# Side-chain replacements in a minibinder against L-rhamnose mutarotase

The target was bacterial L-rhamnose mutarotase: MQRIGMVIRVKPEKLEEYKRLHADPWPGVLETLRRVGVRNYSIFHHAGLLFGYLEFHGESWEEAQKQIAADPLTQEWWKLTDPCQEPLPTRQEEEWWARMEQVFLME

The starting binder had 76 residues: MSFIELLEELAKGLSPEERKKFDYFMINGKELLEIFVKLYKAGELEDPKLARQMYENVVHSFRKAIAVILEARLNQ

Here is the predicted structure of the unmutated complex.
């Protein structure tokens, strides 16, 4: 199992829309995440930043991300959520959310 | 009176918290319906699984909005 933290900016004028969308996310999007091994996925907001945390129970996070991106329902979902977000300049070129380094773990 | 206008009329008696829930589901449902219509007109619902999922999303959102109204009245 891998612990994955990620961060992105939310546009201030889109924050309420972002919260609305995530109050009742599409069931098929959640099904895809569960199927590829995503568990305990939380998104937190503070000061214009969205912090995502999830636990990945598969063998390859890179391959899981490809499977998620290939899902047509997830692609339609991202058309609603991506315009609410603004990627950070510190992200890697292939990323939308910037991957965070884990600096502490207590089990 | 349209379906949307009828639901808004029935929602006038909701508490502020109930109204916020109702509004979230109504906004979601209207947005999903617009997406469904757009995809349909563009011929982009050829995948039967995607078409069914989009249809179910629309129905789910409006059903939840209606449920807010019914639960508020049944719990009085």

The site was mostly helical. Binder helices 2 and 3 faced a charged patch around target R20 and D24, the loop residue W26, and a target helix carrying P72, L73, E76 and L80. All structures and outcomes here came from a structural model and, though plausible, were not checked by experiment. Each variant was built from and compared with the reference, the best design up to that point.

## 1. L32I and K64E

Binder L32, on helix 2, rested against target W26, while K64, on helix 3, formed a salt bridge with target D24. The variant came out behind in the prediction and could not be placed reliably. Glutamate may have repelled D24, or isoleucine may have fitted the ring poorly.

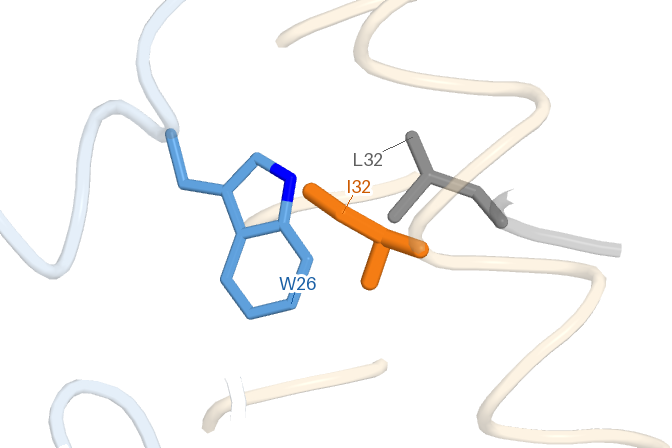
L32I beside target W26, with the old side chain gray, the new one orange and the target blue. In every panel, a dashed line is a polar contact in that particular model; the text goes by what most predictions agree on, which may be fewer bonds.

## 2. F25Y and I27K

On binder helix 2, F25 touched target D24 and I27 touched target R20. The calculation disfavored the pair and gave no dependable arrangement. Lysine near arginine suggested charge repulsion, although the tyrosine's added hydroxyl could also have contributed.

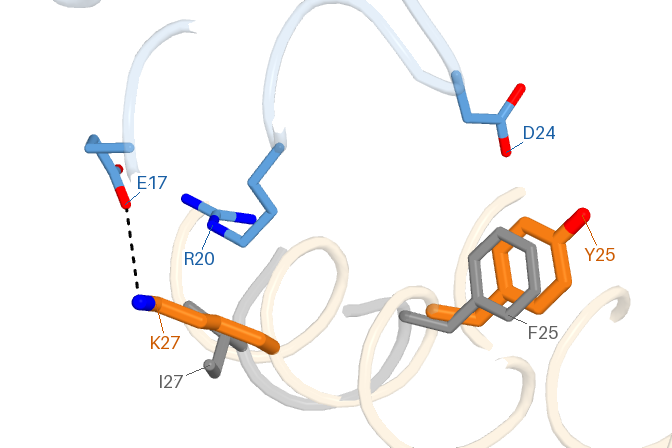
F25Y and I27K with target E17, R20 and D24.

## 3. I27Q and N28Y

Both of these helix 2 residues lay against target R20, and N28 also hydrogen-bonded to it. The variant underperformed in silico, with its contacts unresolved. Tyrosine may have been too bulky for the asparagine's place, and glutamine offered less nonpolar surface than isoleucine.

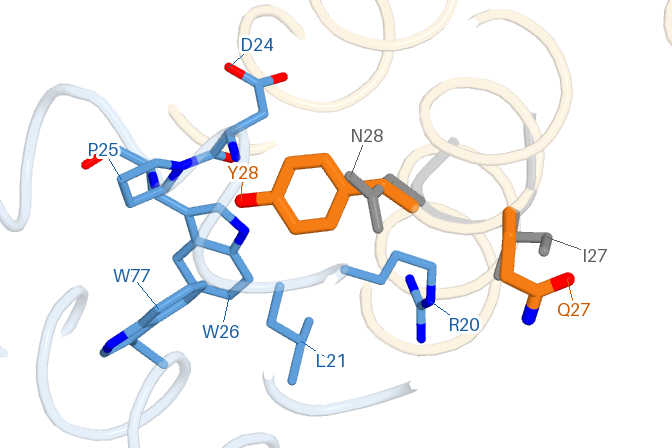
I27Q and N28Y overlaid on the reference pose, with target R20, L21, D24, P25, W26 and W77.

## 4. N28Y and Q53F

The same replacement beside target R20 was paired with one at binder Q53, which met target L73 from helix 3. The modelled interface deteriorated, and no reliable placement emerged. Either new aromatic ring could have crowded the target.

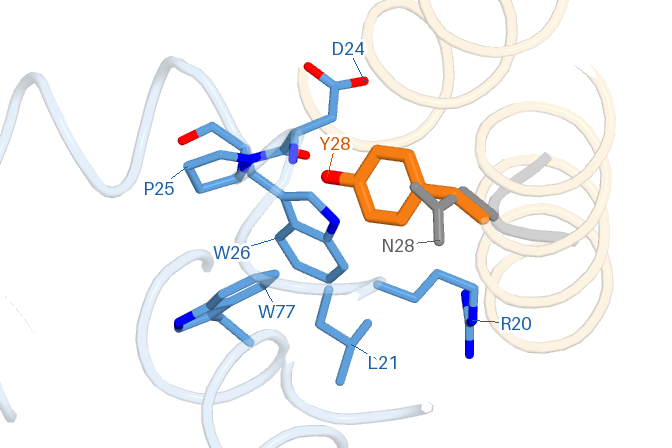
N28Y overlaid on the reference pose, with target R20, L21, D24, P25, W26 and W77.

## 5. D47W and Q53W

Binder D47, in a loop, grazed target P72, and Q53 leaned on target L73. The double tryptophan variant came out behind, its position on the target uncertain. Excess bulk at 53 was again a possible cause, but so was disturbance of the loop.

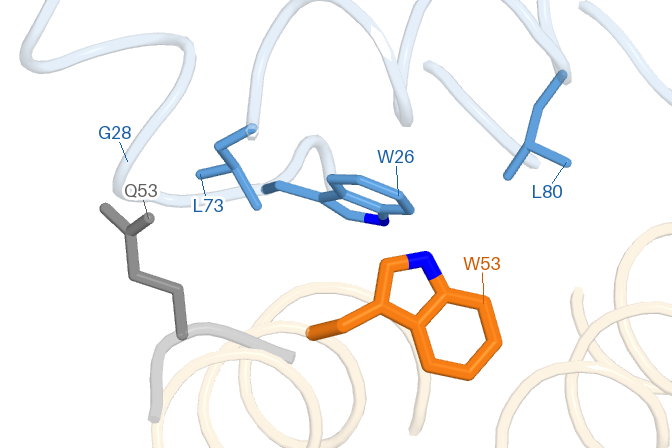
Q53W overlaid on the reference pose, with target W26, G28, L73 and L80.

## 6. N28E

Binder N28, the hydrogen-bond partner of target R20, was replaced alone. The calculation disfavored glutamate and left the binding geometry unsettled. Although an acid can pair with arginine, this position probably suited a shorter, neutral amide, especially with acidic target D24 nearby.

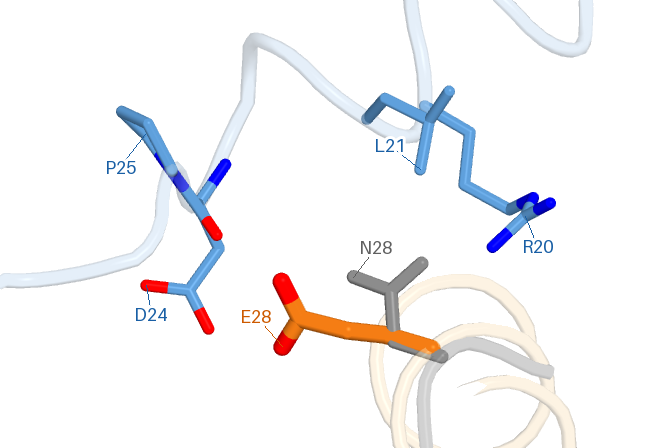
N28E overlaid on the reference pose, with target R20, L21, D24 and P25.

## 7. Y24R

The ring of binder Y24, on helix 2, lay across target R20 and A23. Arginine underperformed in silico, so the starting design remained the reference. No trustworthy contacts emerged, but trading a broad ring for a positive charge beside R20 was a plausible cost.

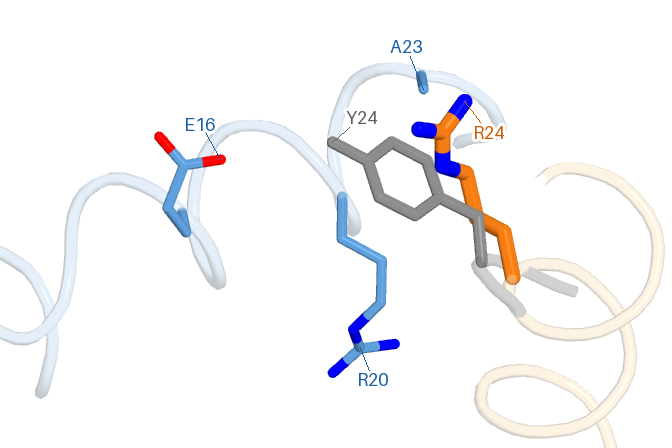
Y24R with target E16, R20 and A23.

## 8. I35R

Binder I35, on helix 2, made a nonpolar contact with target L80. The modelled interface improved, and I35R was carried forward. Arginine kept the L80 contact and added a salt bridge to target E76, which binder M54 now touched too. Its long stem probably stood in for isoleucine while its charged tip reached the acid.

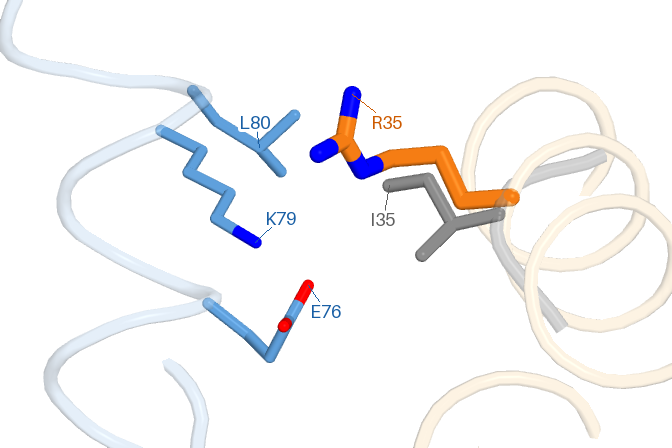
I35R with target E76, K79 and L80.

## 9. Y24Q and K64M

In the new reference, binder Y24 hydrogen-bonded to target E16 and covered E16, R20 and A23, while binder K64 paired with target D24. The variant came out behind in the prediction. Glutamine retained only the R20 contact, and methionine found no lasting partner. Either loss could have mattered.

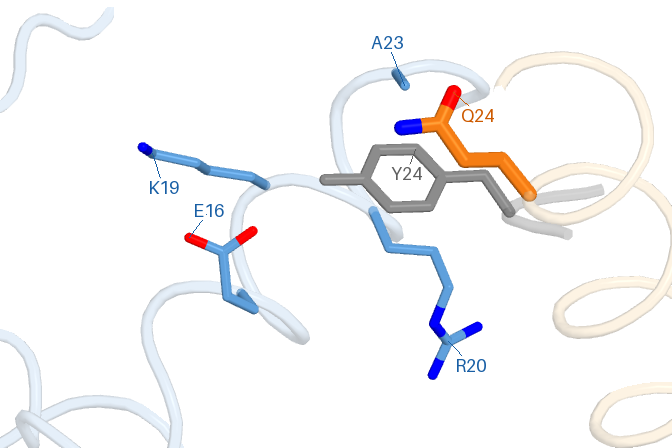
Y24Q with target E16, K19, R20 and A23.

## 10. Y24H and I27E

Binder Y24 spanned target E16, R20 and A23, and binder I27 flanked R20. This combination was disfavored by the calculation. Glutamate gained a salt bridge to R20, but histidine touched only R20, and binder N28 lost its hydrogen bond to that residue's backbone. The new charge pair apparently did not repay those losses.

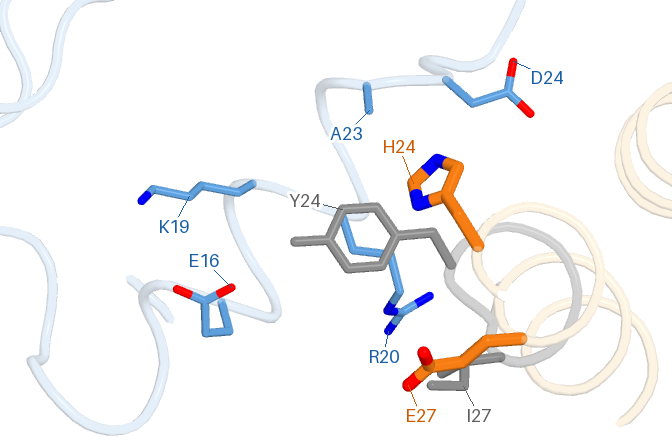
Y24H and I27E with target E16, K19, R20, A23 and D24.

## 11. N28A and K64R

Binder N28 hydrogen-bonded to both the backbone and side chain of target R20, and K64 bridged to target D24. The modelled interface deteriorated sharply, leaving no credible placement. Because arginine preserved the charge at 64, the missing amide at 28 seemed the likelier cause, though it was not isolated.

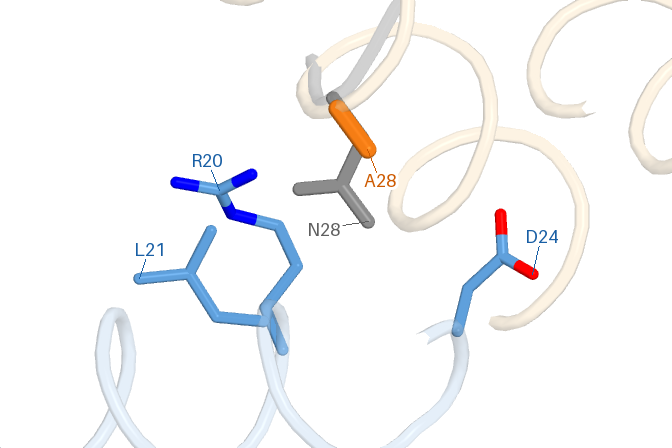
N28A with target R20, L21 and D24.

## 12. E31I

Binder E31, on helix 2, formed a salt bridge with target R20 but sat near the like charge of target E17. Isoleucine came out far behind, and the complex was poorly defined. The attraction to R20 probably mattered more than any repulsion from E17.

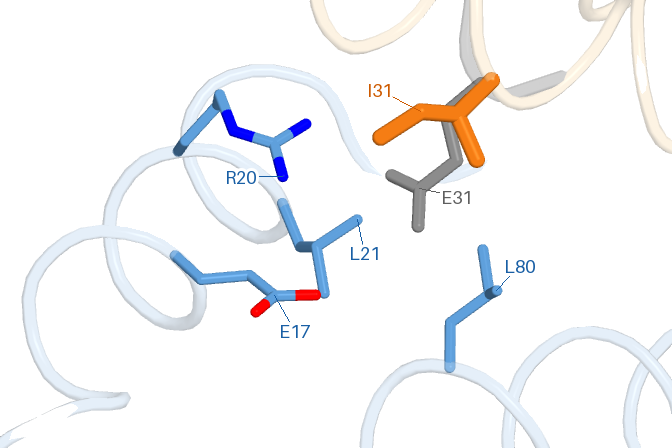
E31I overlaid on the reference pose, with target E17, R20, L21 and L80.

## 13. N28V and L50V

Binder N28 held target R20 through hydrogen bonds, while L50, on helix 3, nestled against target P72 and L73. The variant underperformed badly in silico and had no settled orientation. Valine's side chain could form no hydrogen bonds at 28 and may have been too short at 50.

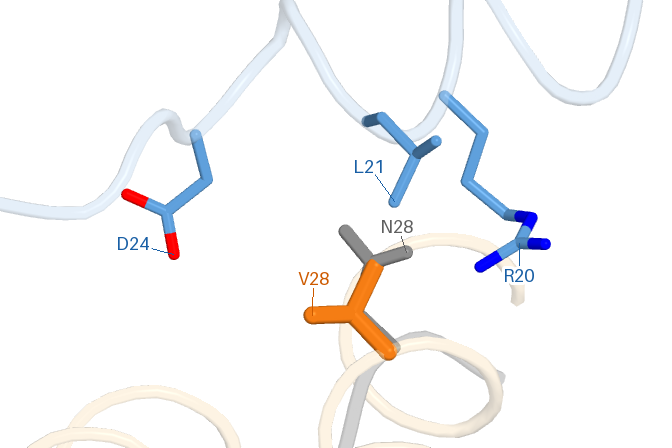
N28V overlaid on the reference pose, with target R20, L21 and D24.

## 14. L32N and Q53G

Binder L32 contacted target W26, and Q53 contacted target L73. The pair came out far ahead in the prediction, and both replacements entered the reference.

N32 hydrogen-bonded to W26, while G53 only brushed L73. Binder F25 now reached target A23, and binder R35 reached W26. Binder E31 no longer sat close to target E17, although binder K49 approached the like charge of the target's own R35. Binder M54 and K64 lost close packing with target E76 and D24, respectively. A polar partner for the tryptophan's NH and less bulk at 53 may have let the helices seat better, but their contributions could not be separated.

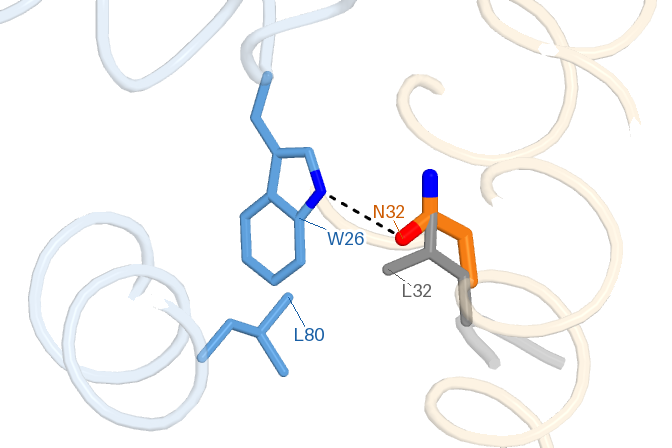
L32N with target W26 and L80.

## 15. N28E and N57L

Binder N28 still hydrogen-bonded to target R20, and N57, on helix 3, bordered target W26. The calculation strongly disfavored the variant and yielded no reliable contacts. The result agreed with the earlier cost of N28E alone, leaving the leucine's effect unknown.

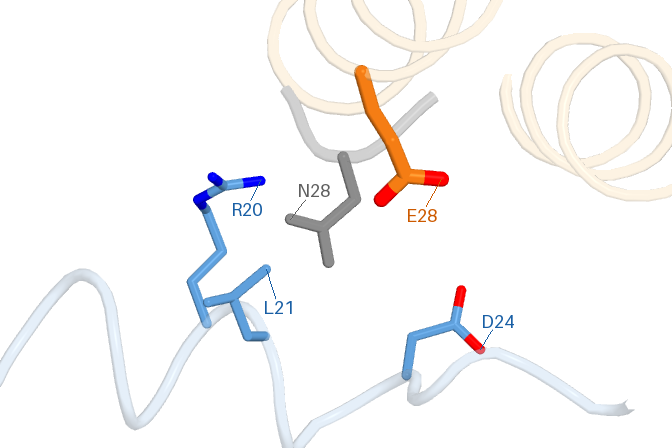
N28E with target R20, L21 and D24.

## 16. H60S and K64N

On binder helix 3, H60 hydrogen-bonded to target D24 and touched target P27. K64 formed a salt bridge with D24 and a hydrogen bond to the backbone of target A23. The variant outperformed the reference in silico, and both replacements were kept.

S60 still touched P27, N64 scarcely reached D24, and binder F25 lost its A23 contact. Binder N28, however, now lay against D24 and hydrogen-bonded to it. Shorter side chains may have freed D24 for this new partner, though the contacts alone did not clearly explain the gain.

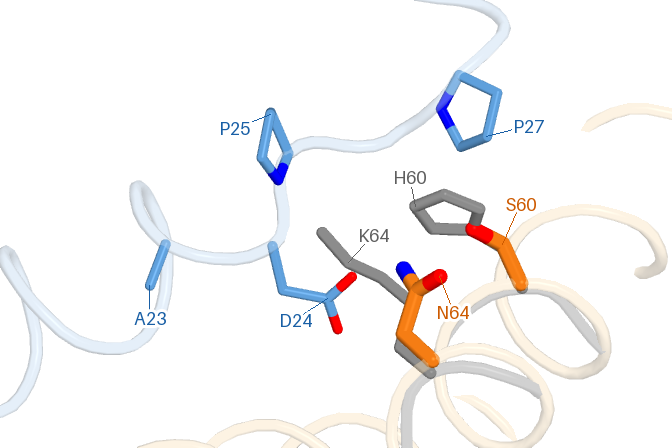
H60S and K64N with target A23, D24, P25 and P27.

## What the target wants from a binder

Variant 16 was the best design, far ahead of the start in the prediction, and carried L32N, I35R, Q53G, H60S and K64N: MSFIELLEELAKGLSPEERKKFDYFMINGKENLERFVKLYKAGELEDPKLARGMYENVVSSFRNAIAVILEARLNQ

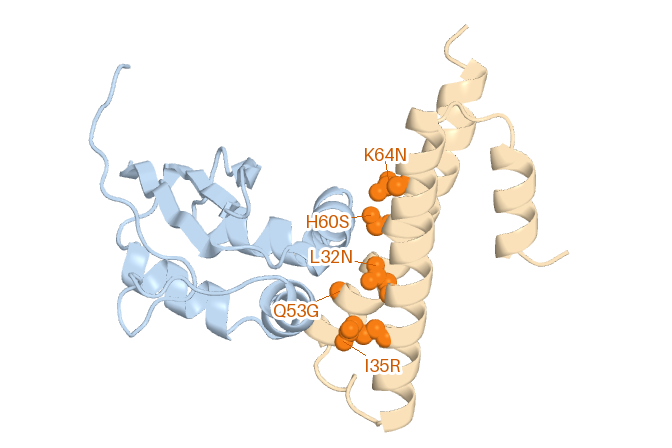
The final complex, with the target pale blue, the binder pale orange and side chains differing from the start as orange spheres.

The predictions favored surrounding target R20 from binder helix 2, with a tyrosine at 24 that also reached target E16, a compact amide at 28 and an acid at 31. At 35 they favored arginine, which spanned target W26, E76 and L80. Single replacements supported each of these preferences. Binder F25, I27, L50, M54 and N57 supplied further packing, but none was tested alone.

As pairs, the predictions favored asparagine at 32, facing target W26, with glycine at 53, and small polar residues at 60 and 64. A salt bridge to target D24 was dispensable in the final model, where binder N28 and S61 hydrogen-bonded to it.

The calculation disfavored every variant that replaced binder Y24, N28 or E31. With less certainty, because other replacements came along, it also argued against aromatic bulk at 53 and polar or charged side chains at 27.